User: The target is an LXG domain-containing protein from Streptococcus, and the site is mostly helical.
Target: MSDASLRASVQKNEALKSKYQSVQNSIAWNGLSTKRGLASANALVDKCKDYLDKIDGNDGYGYLSNFRDKLSTDYETLKGYRDFVRDSNKAFMAMYEELGNHITALNSAISRDKNAYNKGKKFWERI
Starting nanobody: QVQLQESGGGLVQAGGSLRLSCAASGSTSSIFIMGWYRQAPGKEREFVAGITNGGNPGYADSVKGRFTISRDNAKNTVYLQMNSLKPEDTAVYYCAVLLKTRGGFRPYEEESYDYWGQGTQVTVSS

Predicted structure:
Amino acid sequence: MSDASLRASVQKNEALKSKYQSVQNSIAWNGLSTKRGLASANALVDKCKDYLDKIDGNDGYGYLSNFRDKLSTDYETLKGYRDFVRDSNKAFMAMYEELGNHITALNSAISRDKNAYNKGKKFWERI
Amino acid sequence: QVQLQESGGGLVQAGGSLRLSCAASGSTSSIFIMGWYRQAPGKEREFVAGITNGGNPGYADSVKGRFTISRDNAKNTVYLQMNSLKPEDTAVYYCAVLLKTRGGFRPYEEESYDYWGQGTQVTVSS
Repeated sequence: MSDASLRASVQKNEALKSKYQSVQNSIAWNGLSTKRGLASANALVDKCKDYLDKIDGNDGYGYLSNFRDKLSTDYETLKGYRDFVRDSNKAFMAMYEELGNHITALNSAISRDKNAYNKGKKFWERI
Repeated sequence: QVQLQESGGGLVQAGGSLRLSCAASGSTSSIFIMGWYRQAPGKEREFVAGITNGGNPGYADSVKGRFTISRDNAKNTVYLQMNSLKPEDTAVYYCAVLLKTRGGFRPYEEESYDYWGQGTQVTVSS
């Protein structure tokens, strides 16, 4: 490749790398799952399940059937919210990792093209 | 299995600068975030800054523009350059590491961090 083509490739790839790093930064520090705690949601889901198990495991609590049915409905709603936040967090982390793979490939291409451009050049001519 | 050694704390005049360092040793290949928390007397420990193994920094709003975090992966060391220091920055500063985990993480919650340093005192006089 010519020097002009090598310089253009480096510039293009550095710009793309910067864009990918910006998205990674947003995922790592500004994503929904990074700012929401799952511990409280997990504890509440677990507590609801414990109460349901106690009611269902003891015939003496049959008079609580209307409460039990409402609690079961609320439990499923809370579990659904918890699962959505958890699954969203996993999806964002997968995207973060894939961007990292692309950045690694861009770093290799940038390094290769810089080395080819700099071959045989004085230090003040290098990029 | 990770040991953390902080350094660089001390006494400084308001408007001055300090540079904190934290060197990690042991099983360092799994470290995802190296970061800093601080605890002022009578206050809860709070996030200051963190940086991923890919070099993506994050800052608390109270320090943005004044503090800069950087990381040397070859030395497994994180640095916190603190400029324009204010008396409200006075605290014990703790280095912390968050290990790479399967799935998501919560970098602003101190419970997410697996290893902690002993802390280094920063005192900013008026």

Advisor: All structures and binding changes here are computed, with no measurement to confirm them. Numbering is sequential along each chain, not an antibody scheme. Swapped residues are the binder's, and the residues they touch are the target's.

User: The first trial makes Asn53Asp and Gly54Arg in CDR2, where neither original residue has a steady contact. Is this variant a stronger binder?

Advisor: Yes, it is predicted to be stronger and becomes the incumbent, the base for further swaps. Asp53 hydrogen-bonds to target Tyr96, though it sits near the like-charged Glu97. Arg54 lies against Gln24, Tyr96 and Gly100, hydrogen-bonds to Gly100's backbone and forms a salt bridge with Glu97. The wider interface probably explains the gain, but neither swap is isolated.

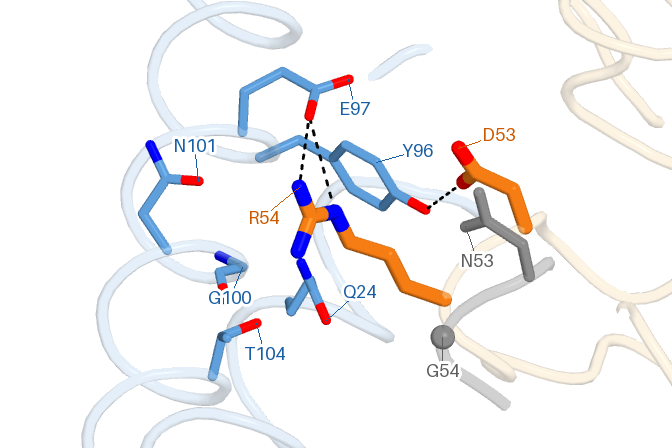
Asn53Asp and Gly54Arg, old side chains gray and new ones orange, with target Tyr96, Glu97 and Gly100 in blue. The close-ups each come from a single predicted structure, whose polar contacts are dashed; only those that persist from model to model count as bonds in the text.

User: Arg54Asn comes with Phe105Leu, Pro107Leu and Tyr108Ala in CDR3. Arg54 has those contacts, Phe105 touches Leu32 and Met93, and the other two rest on Trp29. Does this help or hurt?

Advisor: It hurts predicted binding, so the incumbent stays. Asn54 loses Glu97 and Gly100, Leu105 loses Met93, and Leu107 and Ala108 have no steady partner. Lost charge pairing and hydrophobic packing may both contribute.

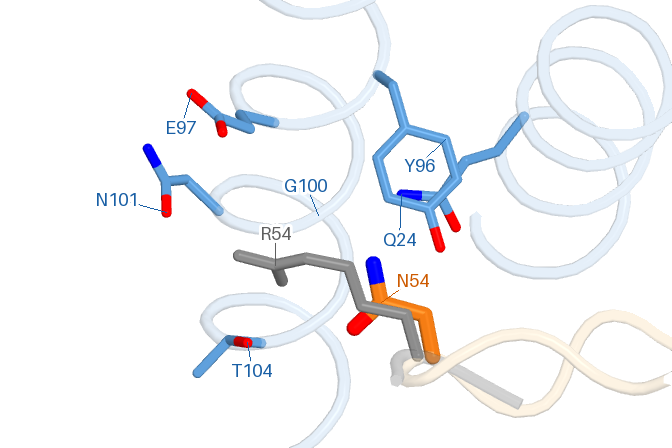
Arg54Asn beside target Gln24, Tyr96 and Glu97.

User: Arg106 in CDR3 leans on Thr34. Is Arg106Gln likely to hurt the interaction?

Advisor: No, predicted binding stays about the same, and the swap is not kept. Gln106 touches Leu38 instead, suggesting that the positive charge is dispensable.

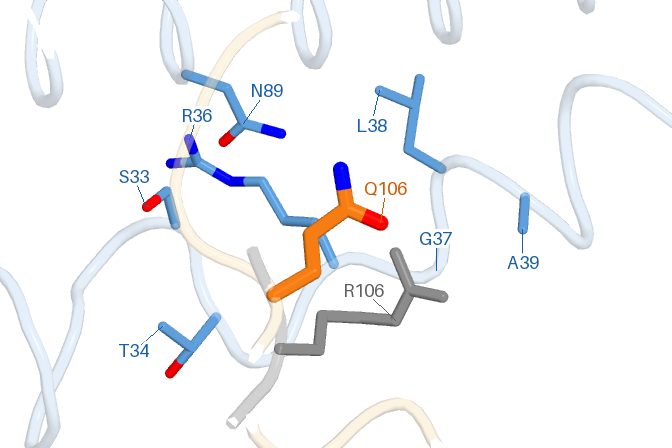
Arg106Gln near target Thr34 and Leu38.

User: Phe32 in CDR1 sits against Met93 and Tyr96, while Arg54 pairs with Glu97. Can I order Phe32Asn with Arg54His without losing binding?

Advisor: No, predicted binding drops sharply, and the incumbent stands. The variant cannot be placed reliably, so its contacts are unknown. Removing both an aromatic ring and a long, positive side chain may undermine the grip around target Tyr96.

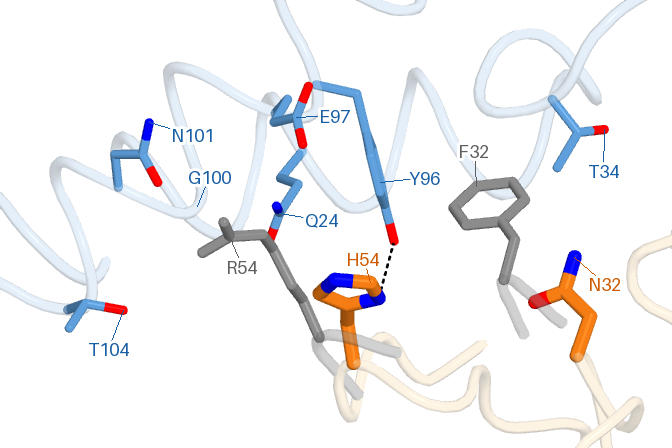
Phe32Asn and Arg54His with target Tyr96 and Glu97.

User: Gly50 in CDR2 only grazes Trp29. Does Gly50Met do anything to binding?

Advisor: Yes, it weakens predicted binding and is dropped. Met50 presses on Trp29, but the binder shifts, and its Ile33, Thr52 and Asn56 lose contacts with that tryptophan. Glycine probably leaves room for the ring.

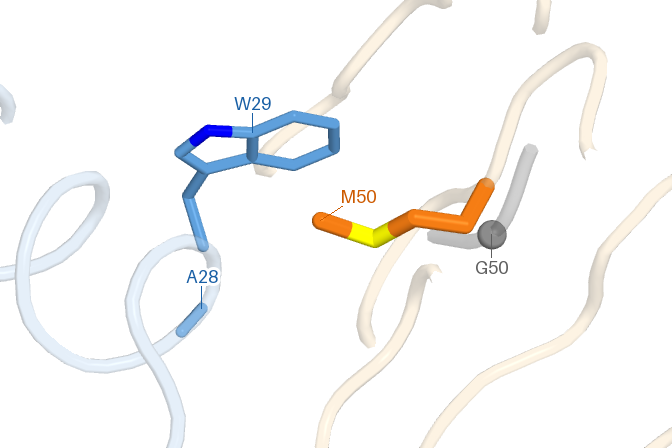
Gly50Met beside target Ala28 and Trp29.

User: Gly103 in CDR3 brushes Leu38. Is the Gly103Arg variant stronger than the incumbent?

Advisor: No, it is predicted to be far weaker and is set aside. No dependable binding arrangement emerges. Arginine might crowd the loop or repel target Lys90.

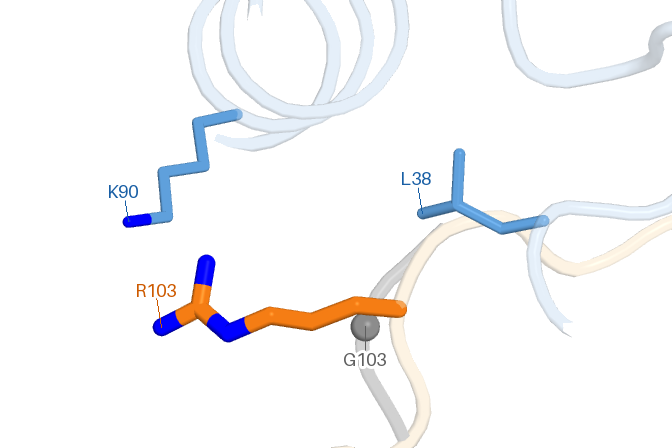
Gly103Arg laid onto the incumbent's pose, near target Leu38 and Lys90.

User: Asp53 hydrogen-bonds to Tyr96 near Glu97, and Pro107 rests on Trp29. Does Asp53Lys with Pro107Thr help or hurt?

Advisor: It hurts greatly in the prediction, so neither is kept. Lysine might seem suited to target Glu97, but the complex is too uncertain for contacts to explain the result. Losing proline's rigidity is one possible cause.

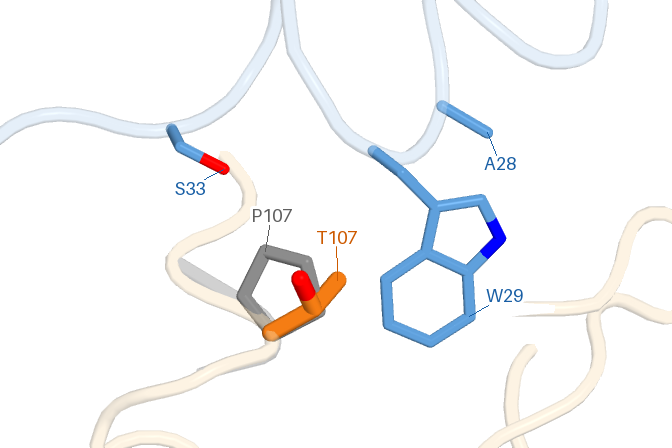
Pro107Thr overlaid on the incumbent's pose, near target Trp29 and Ser33.

User: The backbone of Pro57 in CDR2 hydrogen-bonds to Asn25 and Trp29. Is Pro57Thr likely to hurt?

Advisor: Yes, a large loss is predicted, and proline stays. The variant finds no convincing fit. Proline's ring probably holds the backbone in shape for those bonds.

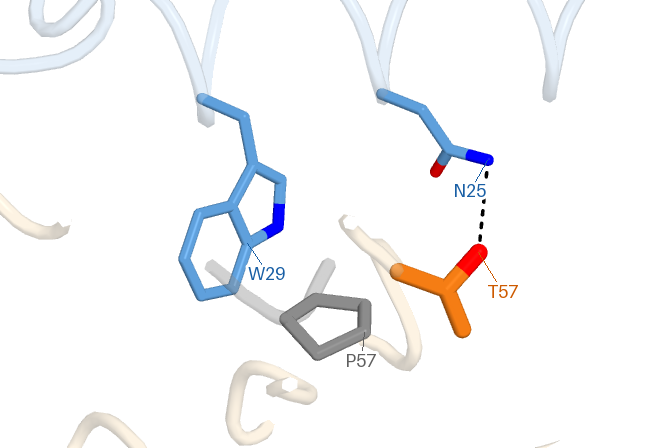
Pro57Thr with target Asn25 and Trp29.

User: Phe32 touches Met93 and Tyr96. Binder Ile33 in CDR1, Thr52 in CDR2 and Tyr108 surround Trp29, with Thr52 also hydrogen-bonding to Tyr96. Can I order Phe32Trp, Ile33Tyr, Thr52Val and Tyr108Trp together without losing binding?

Advisor: No, computed binding falls steeply, and the incumbent remains. The new contacts are uncertain. Three larger side chains may overfill the interface, and valine lacks threonine's hydroxyl, but no single swap can be blamed.

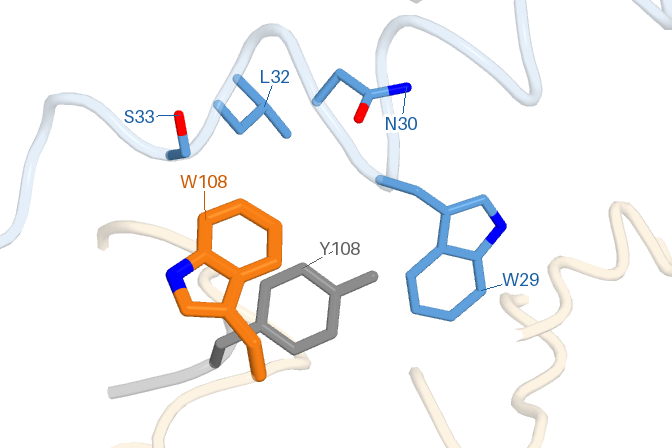
Tyr108Trp near target Trp29, Leu32 and Ser33.

User: Ile33 touches Trp29, and Arg106 touches Thr34. Does Ile33Val with Arg106Leu do anything at all?

Advisor: Not really, the pair is predicted to be neutral and is not carried forward. Val33 still meets Trp29, while Leu106 only skims Leu32. A slightly smaller hydrophobic residue seems adequate at binder position 33.

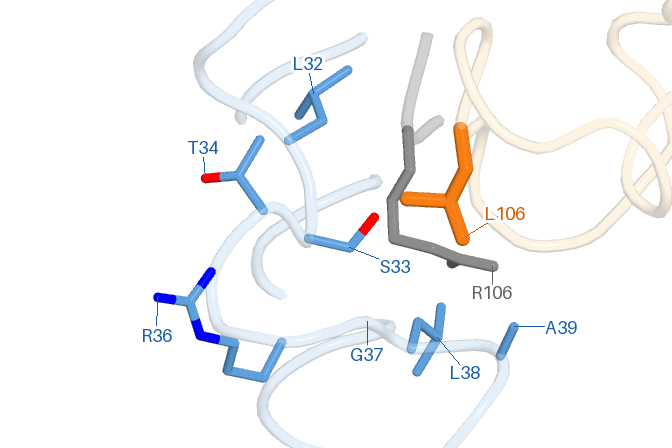
Arg106Leu near target Leu32 and Thr34.

User: Ile33Lys and Gly50Val replace a firm and a faint contact with Trp29, respectively. Is this variant stronger?

Advisor: No, it is modelled as much weaker and is discarded. Its position on the target is unresolved. Burying a charge beside the tryptophan or filling the space glycine leaves could each be costly.

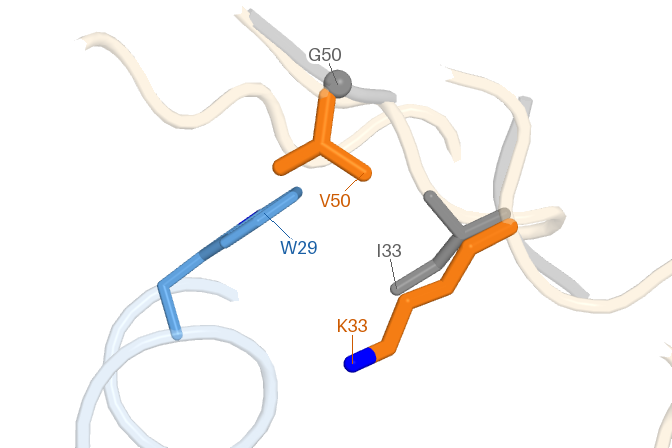
Ile33Lys and Gly50Val laid onto the incumbent's pose, beside target Trp29.

User: Gly104 in CDR3 just reaches Asn89. Does Gly104Tyr help or hurt?

Advisor: Neither, by prediction, so the incumbent holds. Tyr104 settles against Leu38 and Asn89. There seems to be room, but the added contact brings no clear benefit.

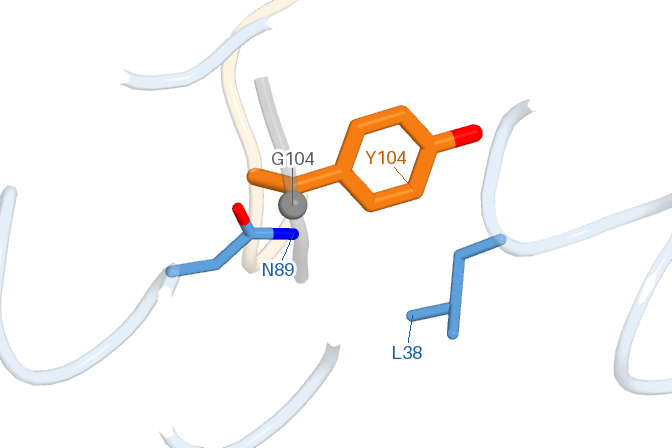
Gly104Tyr with target Leu38 and Asn89.

User: Arg106 still leans on Thr34. Is Arg106Tyr likely to hurt?

Advisor: No, it is predicted to help, and this variant becomes the incumbent. Tyr106 lies against Gly37, Leu38 and Asn89. Binder Phe105 gains a backbone hydrogen bond to Asn89, while binder Arg54 gains a hydrogen bond to Thr104 and loses its salt bridge. Since glutamine and leucine show no gain, the broad ring may seat the loop better.

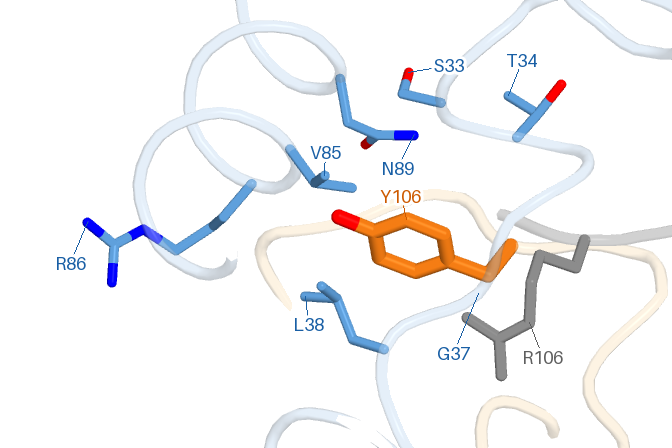
Arg106Tyr among target Gly37, Leu38 and Asn89.

User: Gly103 now grazes Lys90, and Gly104 grazes Asn89. Phe105 contacts Asn89 and Met93, while Tyr108 touches Trp29 and Lys35 and hydrogen-bonds to Trp29's backbone. Can I order Gly103Asp, Gly104Glu, Phe105Tyr and Tyr108Leu without losing binding?

Advisor: Yes, binding is expected to improve, and all four enter the incumbent. Asp103 lightly touches Asn89 and Lys90, and Glu104 meets Arg86. Tyr105 keeps phenylalanine's contacts, and Leu108 rests on Trp29 and Ser33. The acids may suit this positive patch, though no salt bridge appears there and the credit cannot be divided.

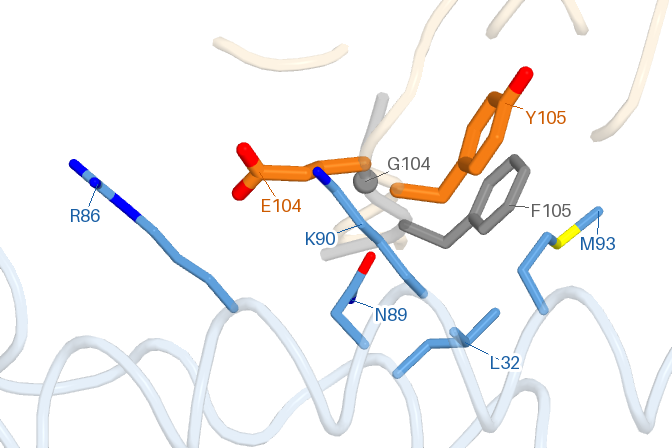
Gly104Glu and Phe105Tyr with target Arg86, Asn89 and Met93.

User: Tyr105 sits on Met93, its backbone hydrogen-bonded to Asn89. Does Tyr105Trp do anything to binding?

Advisor: Not really, the prediction is neutral, and tyrosine stays. Trp105 keeps both contacts and adds Lys90, suggesting that the smaller ring already does the useful work.

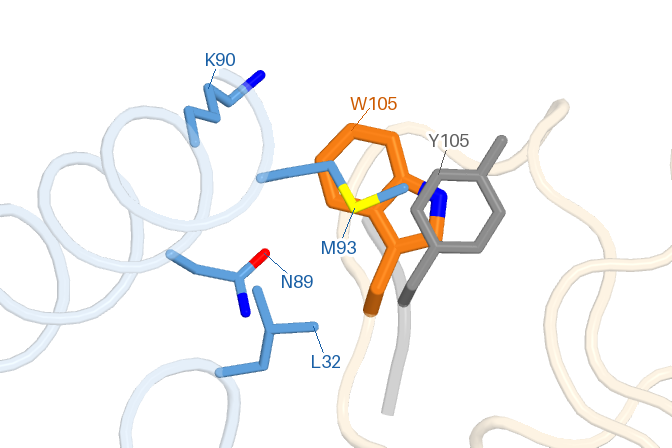
Tyr105Trp near target Asn89, Lys90 and Met93.

User: Which design is best overall?

Advisor: The one carrying Asn53Asp, Gly54Arg, Gly103Asp, Gly104Glu, Phe105Tyr, Arg106Tyr and Tyr108Leu. It is predicted to bind far better than the start, with moderate confidence in its interface.
Final sequence: QVQLQESGGGLVQAGGSLRLSCAASGSTSSIFIMGWYRQAPGKEREFVAGITDRGNPGYADSVKGRFTISRDNAKNTVYLQMNSLKPEDTAVYYCAVLLKTRDEYYPLEEESYDYWGQGTQVTVSS

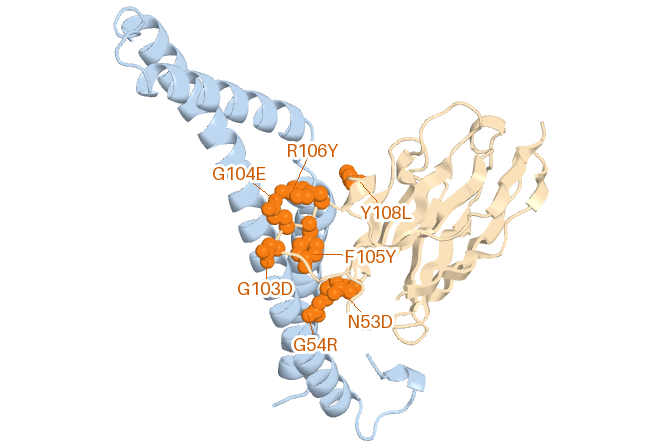
The final complex, target pale blue and binder pale orange, with changed side chains as orange spheres.

User: What does this target want from a binder?

Advisor: The predictions favor a snug, mostly hydrophobic pocket for target Trp29, lined by binder Ile33, framework Phe47, Thr52, Pro107 and Leu108, with Gly50 apparently leaving room. Binder Asn56 and Pro57 add hydrogen bonds nearby.

Around target Met93, Tyr96 and Glu97, they favor aromatic rings at binder positions 32 and 105, hydrogen bonds from Thr52, Asp53 and Arg54, and a salt bridge from Lys100. Toward target Arg86, Asn89 and Lys90, they favor tyrosine at binder position 106 and, less certainly, acids at 103 and 104.

In the binder, they argue against bulk at 50, replacing Pro57 and arginine at 103. Combined swaps also caution against a charge at 33 or giving up Phe32, Arg54 or Pro107.